User: The target is the lysozyme inhibitor LprI-like N-terminal domain-containing protein from Candidatus Accumulibacter.

Target sequence: MIGINGNALAPMVALIAICWLGIQENAWAANQDCTQAVSSAEMLTCANQRYEAADAELNRIYQQLASQLPQQRRGQLKAAQKAWIVFRDQNAAFVAGAAEGGTQYPILQVSELAEMTEQRTQQLQAHIQ

Starting nanobody, numbered sequentially: QVQLVESGGGLVQAGGSLRLSCAASGFIFSLYATGWYRQAPGKEREFVAAIDKGGRSTYYADSVKGRFTISRDNAKNTVYLQMNSLKPEDTAVYYCAVQLLFDDYSVDDVDYWGQGTQVTVSS

Predicted structure:
Amino acid sequence: MIGINGNALAPMVALIAICWLGIQENAWAANQDCTQAVSSAEMLTCANQRYEAADAELNRIYQQLASQLPQQRRGQLKAAQKAWIVFRDQNAAFVAGAAEGGTQYPILQVSELAEMTEQRTQQLQAHIQ
Amino acid sequence: QVQLVESGGGLVQAGGSLRLSCAASGFIFSLYATGWYRQAPGKEREFVAAIDKGGRSTYYADSVKGRFTISRDNAKNTVYLQMNSLKPEDTAVYYCAVQLLFDDYSVDDVDYWGQGTQVTVSS
């Protein structure tokens, strides 16, 4: 949801550069292969990184597709995307529910959010021409 | 079910301050930008302030810049509006708002509204 910055017709690149400072303080374990057996904290860090990358890419593709559409079709796309967001969040909670009360709950939830977000990007990208 | 519950409104003299809070539940608050809107009697609801999901970026209507500050605490699922140097024209019902998919600050793009809290600024 990068567009919340209404004054920011400014390039998104400047905001991204500021963010990475905090990552440096905690990044030593994040260079590890996320397919290895790692602690719950490392697994959650990897899942969050995957989700944030997927969310950023979906937003980029959504904006690209929306820019090609006349107003009525943009309205249809927005309505579909809002319905999908509600579905994504509820489905991720359902999937994570198998681990309710444990350290795996947030890992499963965020991983499902990331996977669904990656799939949605592919669905929307098929309509760009 | 999604709930947005505002508090902190009231009667205050011009030049005074109020702090509004909005407690959110029923959705993953930390994934979404939030904002404040207001509606004065006989007028359309209008944008006041917004803050991104991480709390890094804020945006204000021109009429409140420099006087109002929006903030959030994702651990408490709460968004705040600090209102300083209040004027009689700030009198309105203030609404907490969430957009699932941000496009602009239009009222029509808001997906979830709170019930509102009255702010009255006397001269």

Model: All structures and binding changes here are computed predictions rather than experimental observations.

User: What do S57E and F102L do to the nanobody?

Model: Predicted binding stays about the same. Neither position, in CDR2 and CDR3 respectively, holds a steady contact before or after. The pose shifts and binder Asp103 stops packing against target Lys78. The starting design remains the current lead.

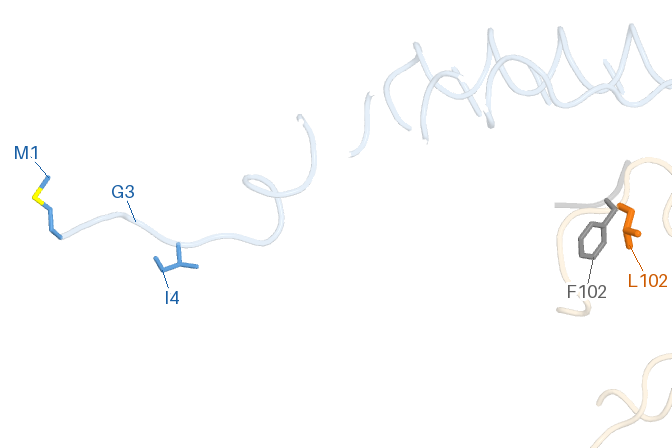
F102L near target Met1, Gly3 and Ile4, with the old side chain gray, the new one orange and target residues blue. These views use one predicted model apiece and draw its polar contacts as dashes; the discussion ignores those that don't recur across predictions.

User: And Y59S with Y105L?

Model: The score is essentially unchanged, so neither is kept. The pose moves, but these CDR2 and CDR3 positions make no lasting contact in either form, suggesting that their aromatic rings contribute little.

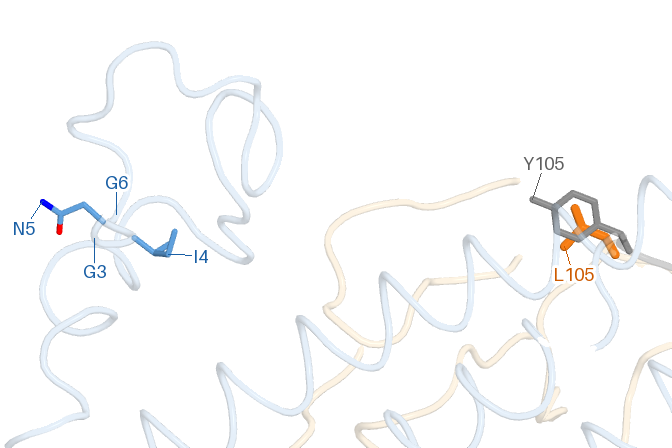
Y105L beside target Gly3, Ile4, Asn5 and Gly6.

User: What about L101W and Y112M?

Model: This variant is far less likely to bind, by the model, and is dropped. In CDR3, Leu101 nestles against target Tyr62, Lys78, Gln81 and Lys82, while Tyr112 only grazes target Val86. Tryptophan may be too bulky there, but no reliable pose emerges to show it.

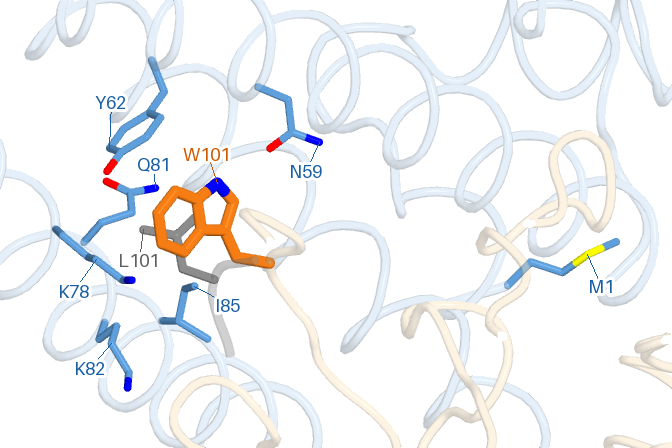
L101W among target Tyr62, Lys78, Gln81, Lys82 and Ile85.

User: How do A33P, L101F and F102Y fare?

Model: They are predicted to diminish binding and are discarded. Binder Phe101 reaches the same four target residues as leucine, and positions 33 and 102 still make no steady contact. Binder Asp103 loses its packing on Lys78, but that also happens harmlessly in the first step, so the contacts leave this decline unexplained.

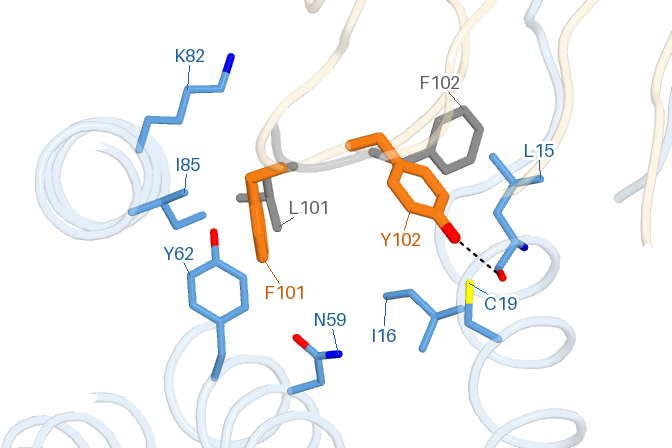
L101F and F102Y near target Tyr62, Lys82 and Ile85, with the old binder laid onto the new pose.

User: What happens with L31D, Y32K and L101I?

Model: The modelled interface improves, making this the current lead. In CDR1, Leu31 simply rests on target Tyr51; Asp31 keeps that contact, adds a hydrogen bond to it and forms a salt bridge with target Arg88. Lys32 trades tyrosine's packing on target Ile85 and hydrogen bonds to Arg88 and Asp89 for a salt bridge with Asp89. Each new charge also lies near a like one, but the pair plausibly complements the target's Arg88 and Asp89.

Ile101 keeps leucine's contacts except Tyr62. As the pose shifts, binder Ile28 makes a backbone hydrogen bond to Asp89, Leu100 reaches Lys82, and Lys53 loses its bridge to target Glu52. No single replacement can take the credit.

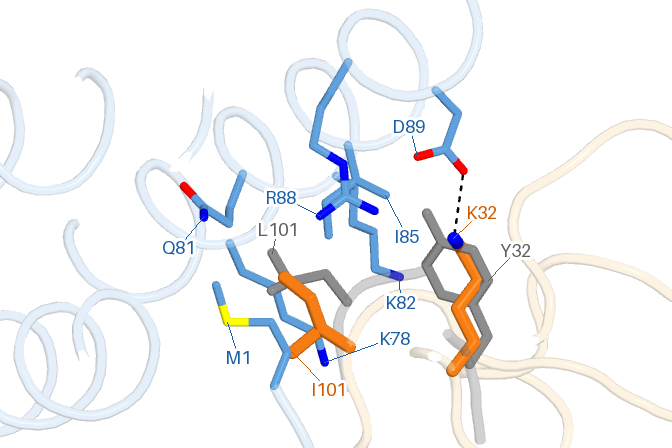
L101I and Y32K with target Lys78, Gln81, Lys82, Ile85, Arg88 and Asp89.

User: What follows from G54H and S106H?

Model: The result is expected to be a stronger binder and becomes the current lead. In CDR2, His54 brushes target Glu52, where glycine made no steady contact, and neighbouring Lys53 regains its salt bridge to Glu52. That may outweigh the loss of Ile28's backbone hydrogen bond. Position 106 in CDR3 remains unengaged.

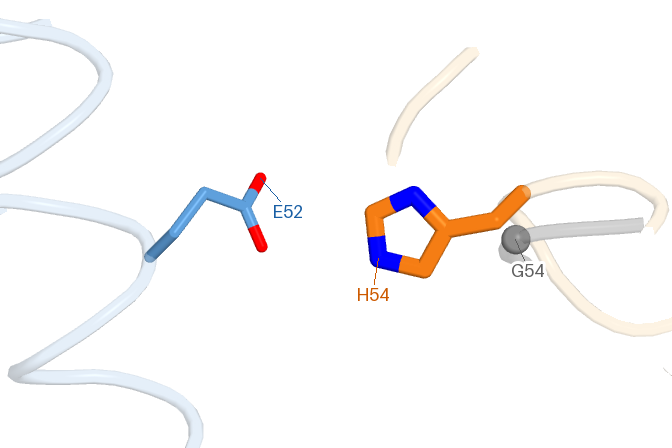
G54H next to target Glu52.

User: And Q99H with D104P?

Model: This pair is predicted to boost binding, and both join the current lead. Neither CDR3 position contacts the target steadily before or after, so the effect is probably indirect, perhaps through proline stiffening the loop. Binder Ile101 moves away from Tyr62 and Lys78 and onto Ile85. Binder Asp109 adds a salt bridge with Lys82, while Asp103 loses its bridge with Lys78.

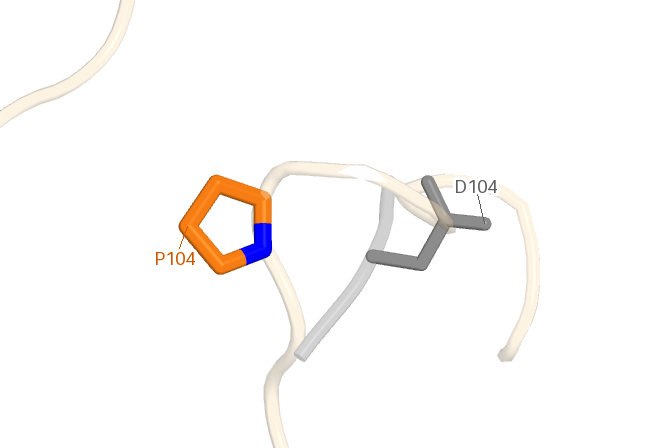
D104P, with no target residue close enough to be drawn.

User: How about I28R, L100N and Y112H?

Model: The modelled interface deteriorates sharply, so the current lead stands. In CDR1, Ile28 lies against target Asp89 and Leu113; arginine keeps only Leu113. Leu100 covers Lys82 and Ile85; polar asparagine keeps only Ile85. His112 loses the faint touch on Val86. The Lys53 bridge to Glu52 and binder Asp111's packing on Lys82 also go. Reduced nonpolar contact is a plausible cause.

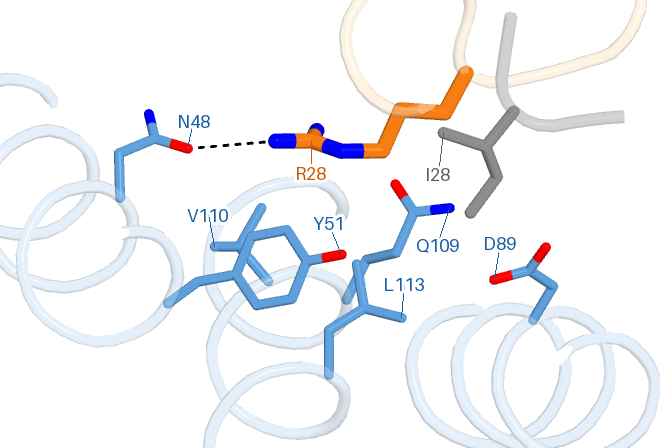
I28R near target Tyr51, Asp89, Gln109 and Leu113.

User: What do D109Y and D111Y do?

Model: They give a design expected to be a much weaker binder, and are not kept. In CDR3, Asp109 pairs with target Lys78 and Lys82, and Asp111 with Lys82. Tyr109 instead leans on target Tyr62 and Gln63, while Tyr111 lies against Lys82 and Ile85, with a backbone hydrogen bond to Lys82. Binder Lys32 also loses its bridge to Asp89. The new packing apparently cannot make up for the lost charge pairs.

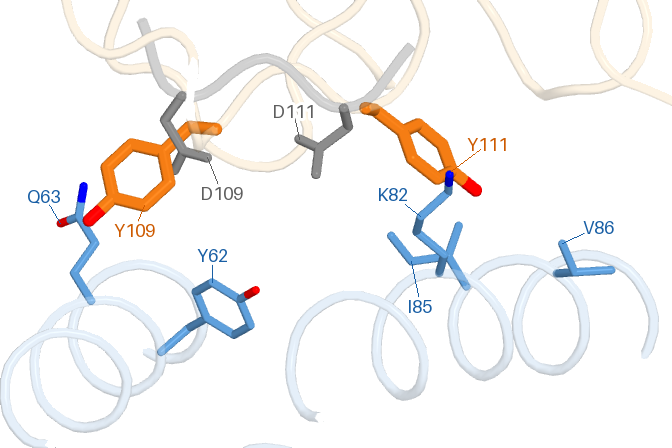
D111Y and D109Y with target Tyr62, Gln63, Lys82 and Ile85, the old binder laid onto the new pose.

User: And D109W with D111R?

Model: That variant is far inferior by the score and is set aside. The model cannot place it confidently. Both acidic partners of the target lysines are gone, and Arg111 would probably be repelled by Lys82.

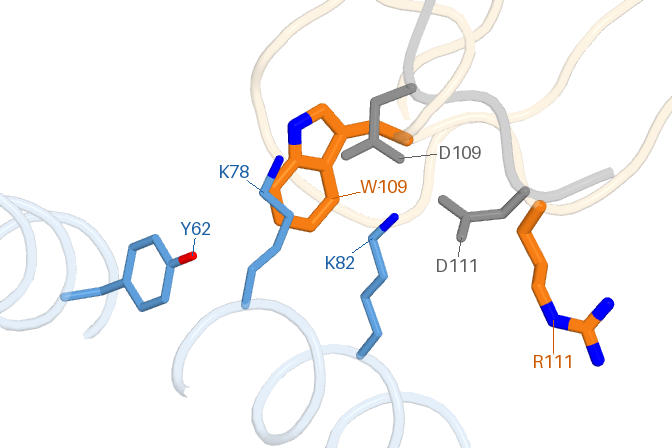
D109W and D111R near target Tyr62, Lys78 and Lys82, with the variant laid onto the earlier pose.

User: What comes of D31E, K32S and D111G?

Model: Predicted binding falls steeply, leaving the current lead in place. The nanobody takes a different pose. Its Glu31 still touches Tyr51, but loses the hydrogen bond and the Arg88 bridge, and sits near the like charge of Glu52. Ser32 makes no steady contact, and Gly111 offers Lys82 only a backbone hydrogen bond. All three positions lose their salt bridges, which likely explains the fall.

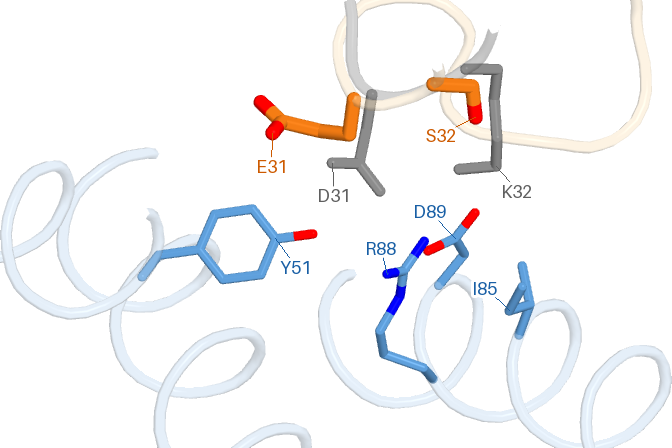
D31E and K32S facing target Tyr51, Ile85, Arg88 and Asp89.

User: What about K32Y, H54N and P104G?

Model: By the model, this combination is much less likely to bind, so it is rejected. It removes Lys32's bridge to Asp89, alters His54, which hydrogen-bonds to Glu52 in the current lead, and may loosen CDR3. Without a dependable pose the cause is unclear, especially as Tyr32 makes good contacts in the starting design.

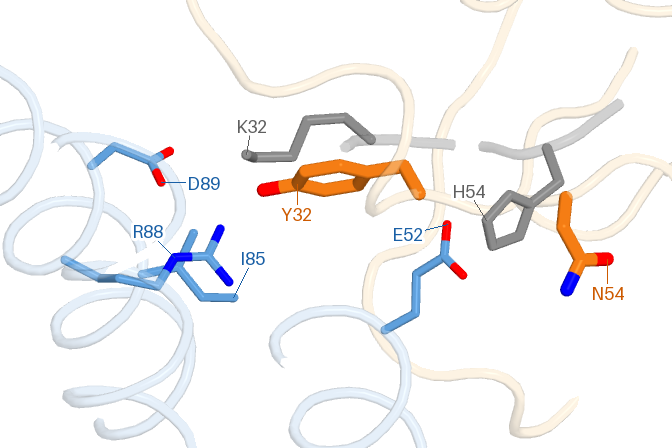
K32Y and H54N near target Glu52, Ile85, Arg88 and Asp89.

User: How do I28T and L100Y compare?

Model: They are predicted to diminish binding greatly and are not carried forward. Thr28 loses Leu113 and scarcely reaches Asp89. Tyr100 keeps Lys82 but swaps Ile85 for Val86. Binder Ile101 regains Lys78, yet Asp31 stops packing on Tyr51, and Lys53 and His54 lose their bonds to Glu52. The changed side chains may be tilting the nanobody off these partners.

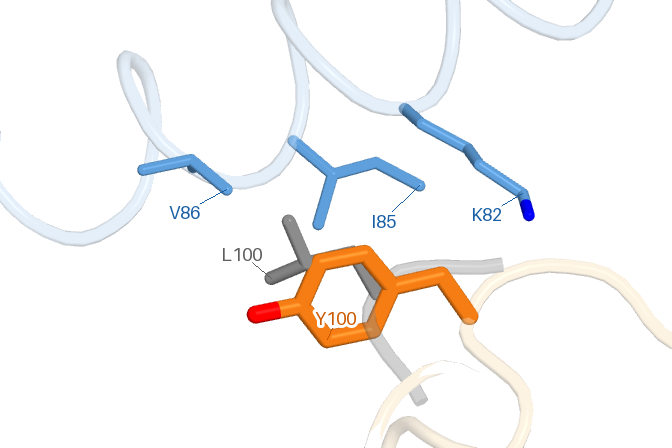
L100Y against target Lys82, Ile85 and Val86.

User: And I28N, K32I and L100F?

Model: Here the modelled interface deteriorates badly, and the current lead is retained. The pose is different: binder Asn28 and Ile32 hold no steady contact, giving up Leu113 and Asp89, while Phe100 only skims Lys82 and Ile85. The ring seems to fit less well than leucine, though the CDR1 losses could be responsible.

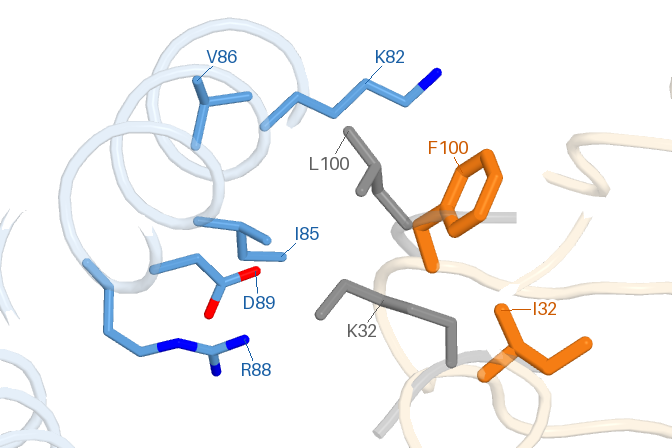
L100F and K32I with target Lys82, Ile85, Val86, Arg88 and Asp89.

User: What do H54Y, L100Y and D111W give?

Model: A far inferior design by the score, which is also dropped. Large aromatics displace the binder's hydrogen-bond partner for Glu52, its leucine on Ile85 and an acid paired with Lys82. Crowding and lost charge pairing are possible causes, but there is no trustworthy pose to confirm either.

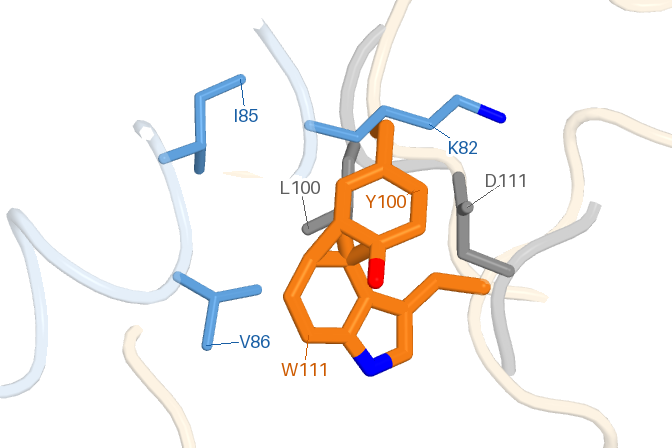
L100Y and D111W near target Lys82, Ile85 and Val86, with the variant laid onto the earlier pose.

User: Which design is best overall, and what does this target want?

Model: The lead from step seven, carrying L31D, Y32K, G54H, Q99H, L101I, D104P and S106H. It is expected to be a much stronger binder than the start, with a confidently modelled interface.

Final sequence: QVQLVESGGGLVQAGGSLRLSCAASGFIFSDKATGWYRQAPGKEREFVAAIDKHGRSTYYADSVKGRFTISRDNAKNTVYLQMNSLKPEDTAVYYCAVHLIFDPYHVDDVDYWGQGTQVTVSS

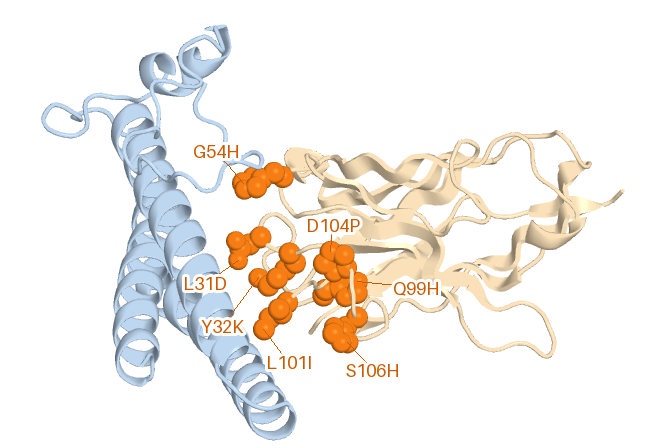
The final complex, with the target pale blue, the binder pale orange and side chains that differ from the start as orange spheres.

The predictions favor matched charges around a compact nonpolar patch on the target's helices. On the binder, that means acids at 109 and 111 for target Lys78 and Lys82, Asp31 for Tyr51 and Arg88, and Lys32 for Asp89. Binder Lys53 pairs with target Glu52 and Asp55, and His54 hydrogen-bonds to Glu52. Branched aliphatic side chains suit the packing sites: binder Ile28 against Leu113, and Leu100 and Ile101 against Lys82 and Ile85.

The predictions argue against aromatics at 100 or 101, polar residues at 28 or 100, and removing the acids at 109 and 111. Because every step combines replacements, these preferences are inferred from the pattern rather than established one position at a time.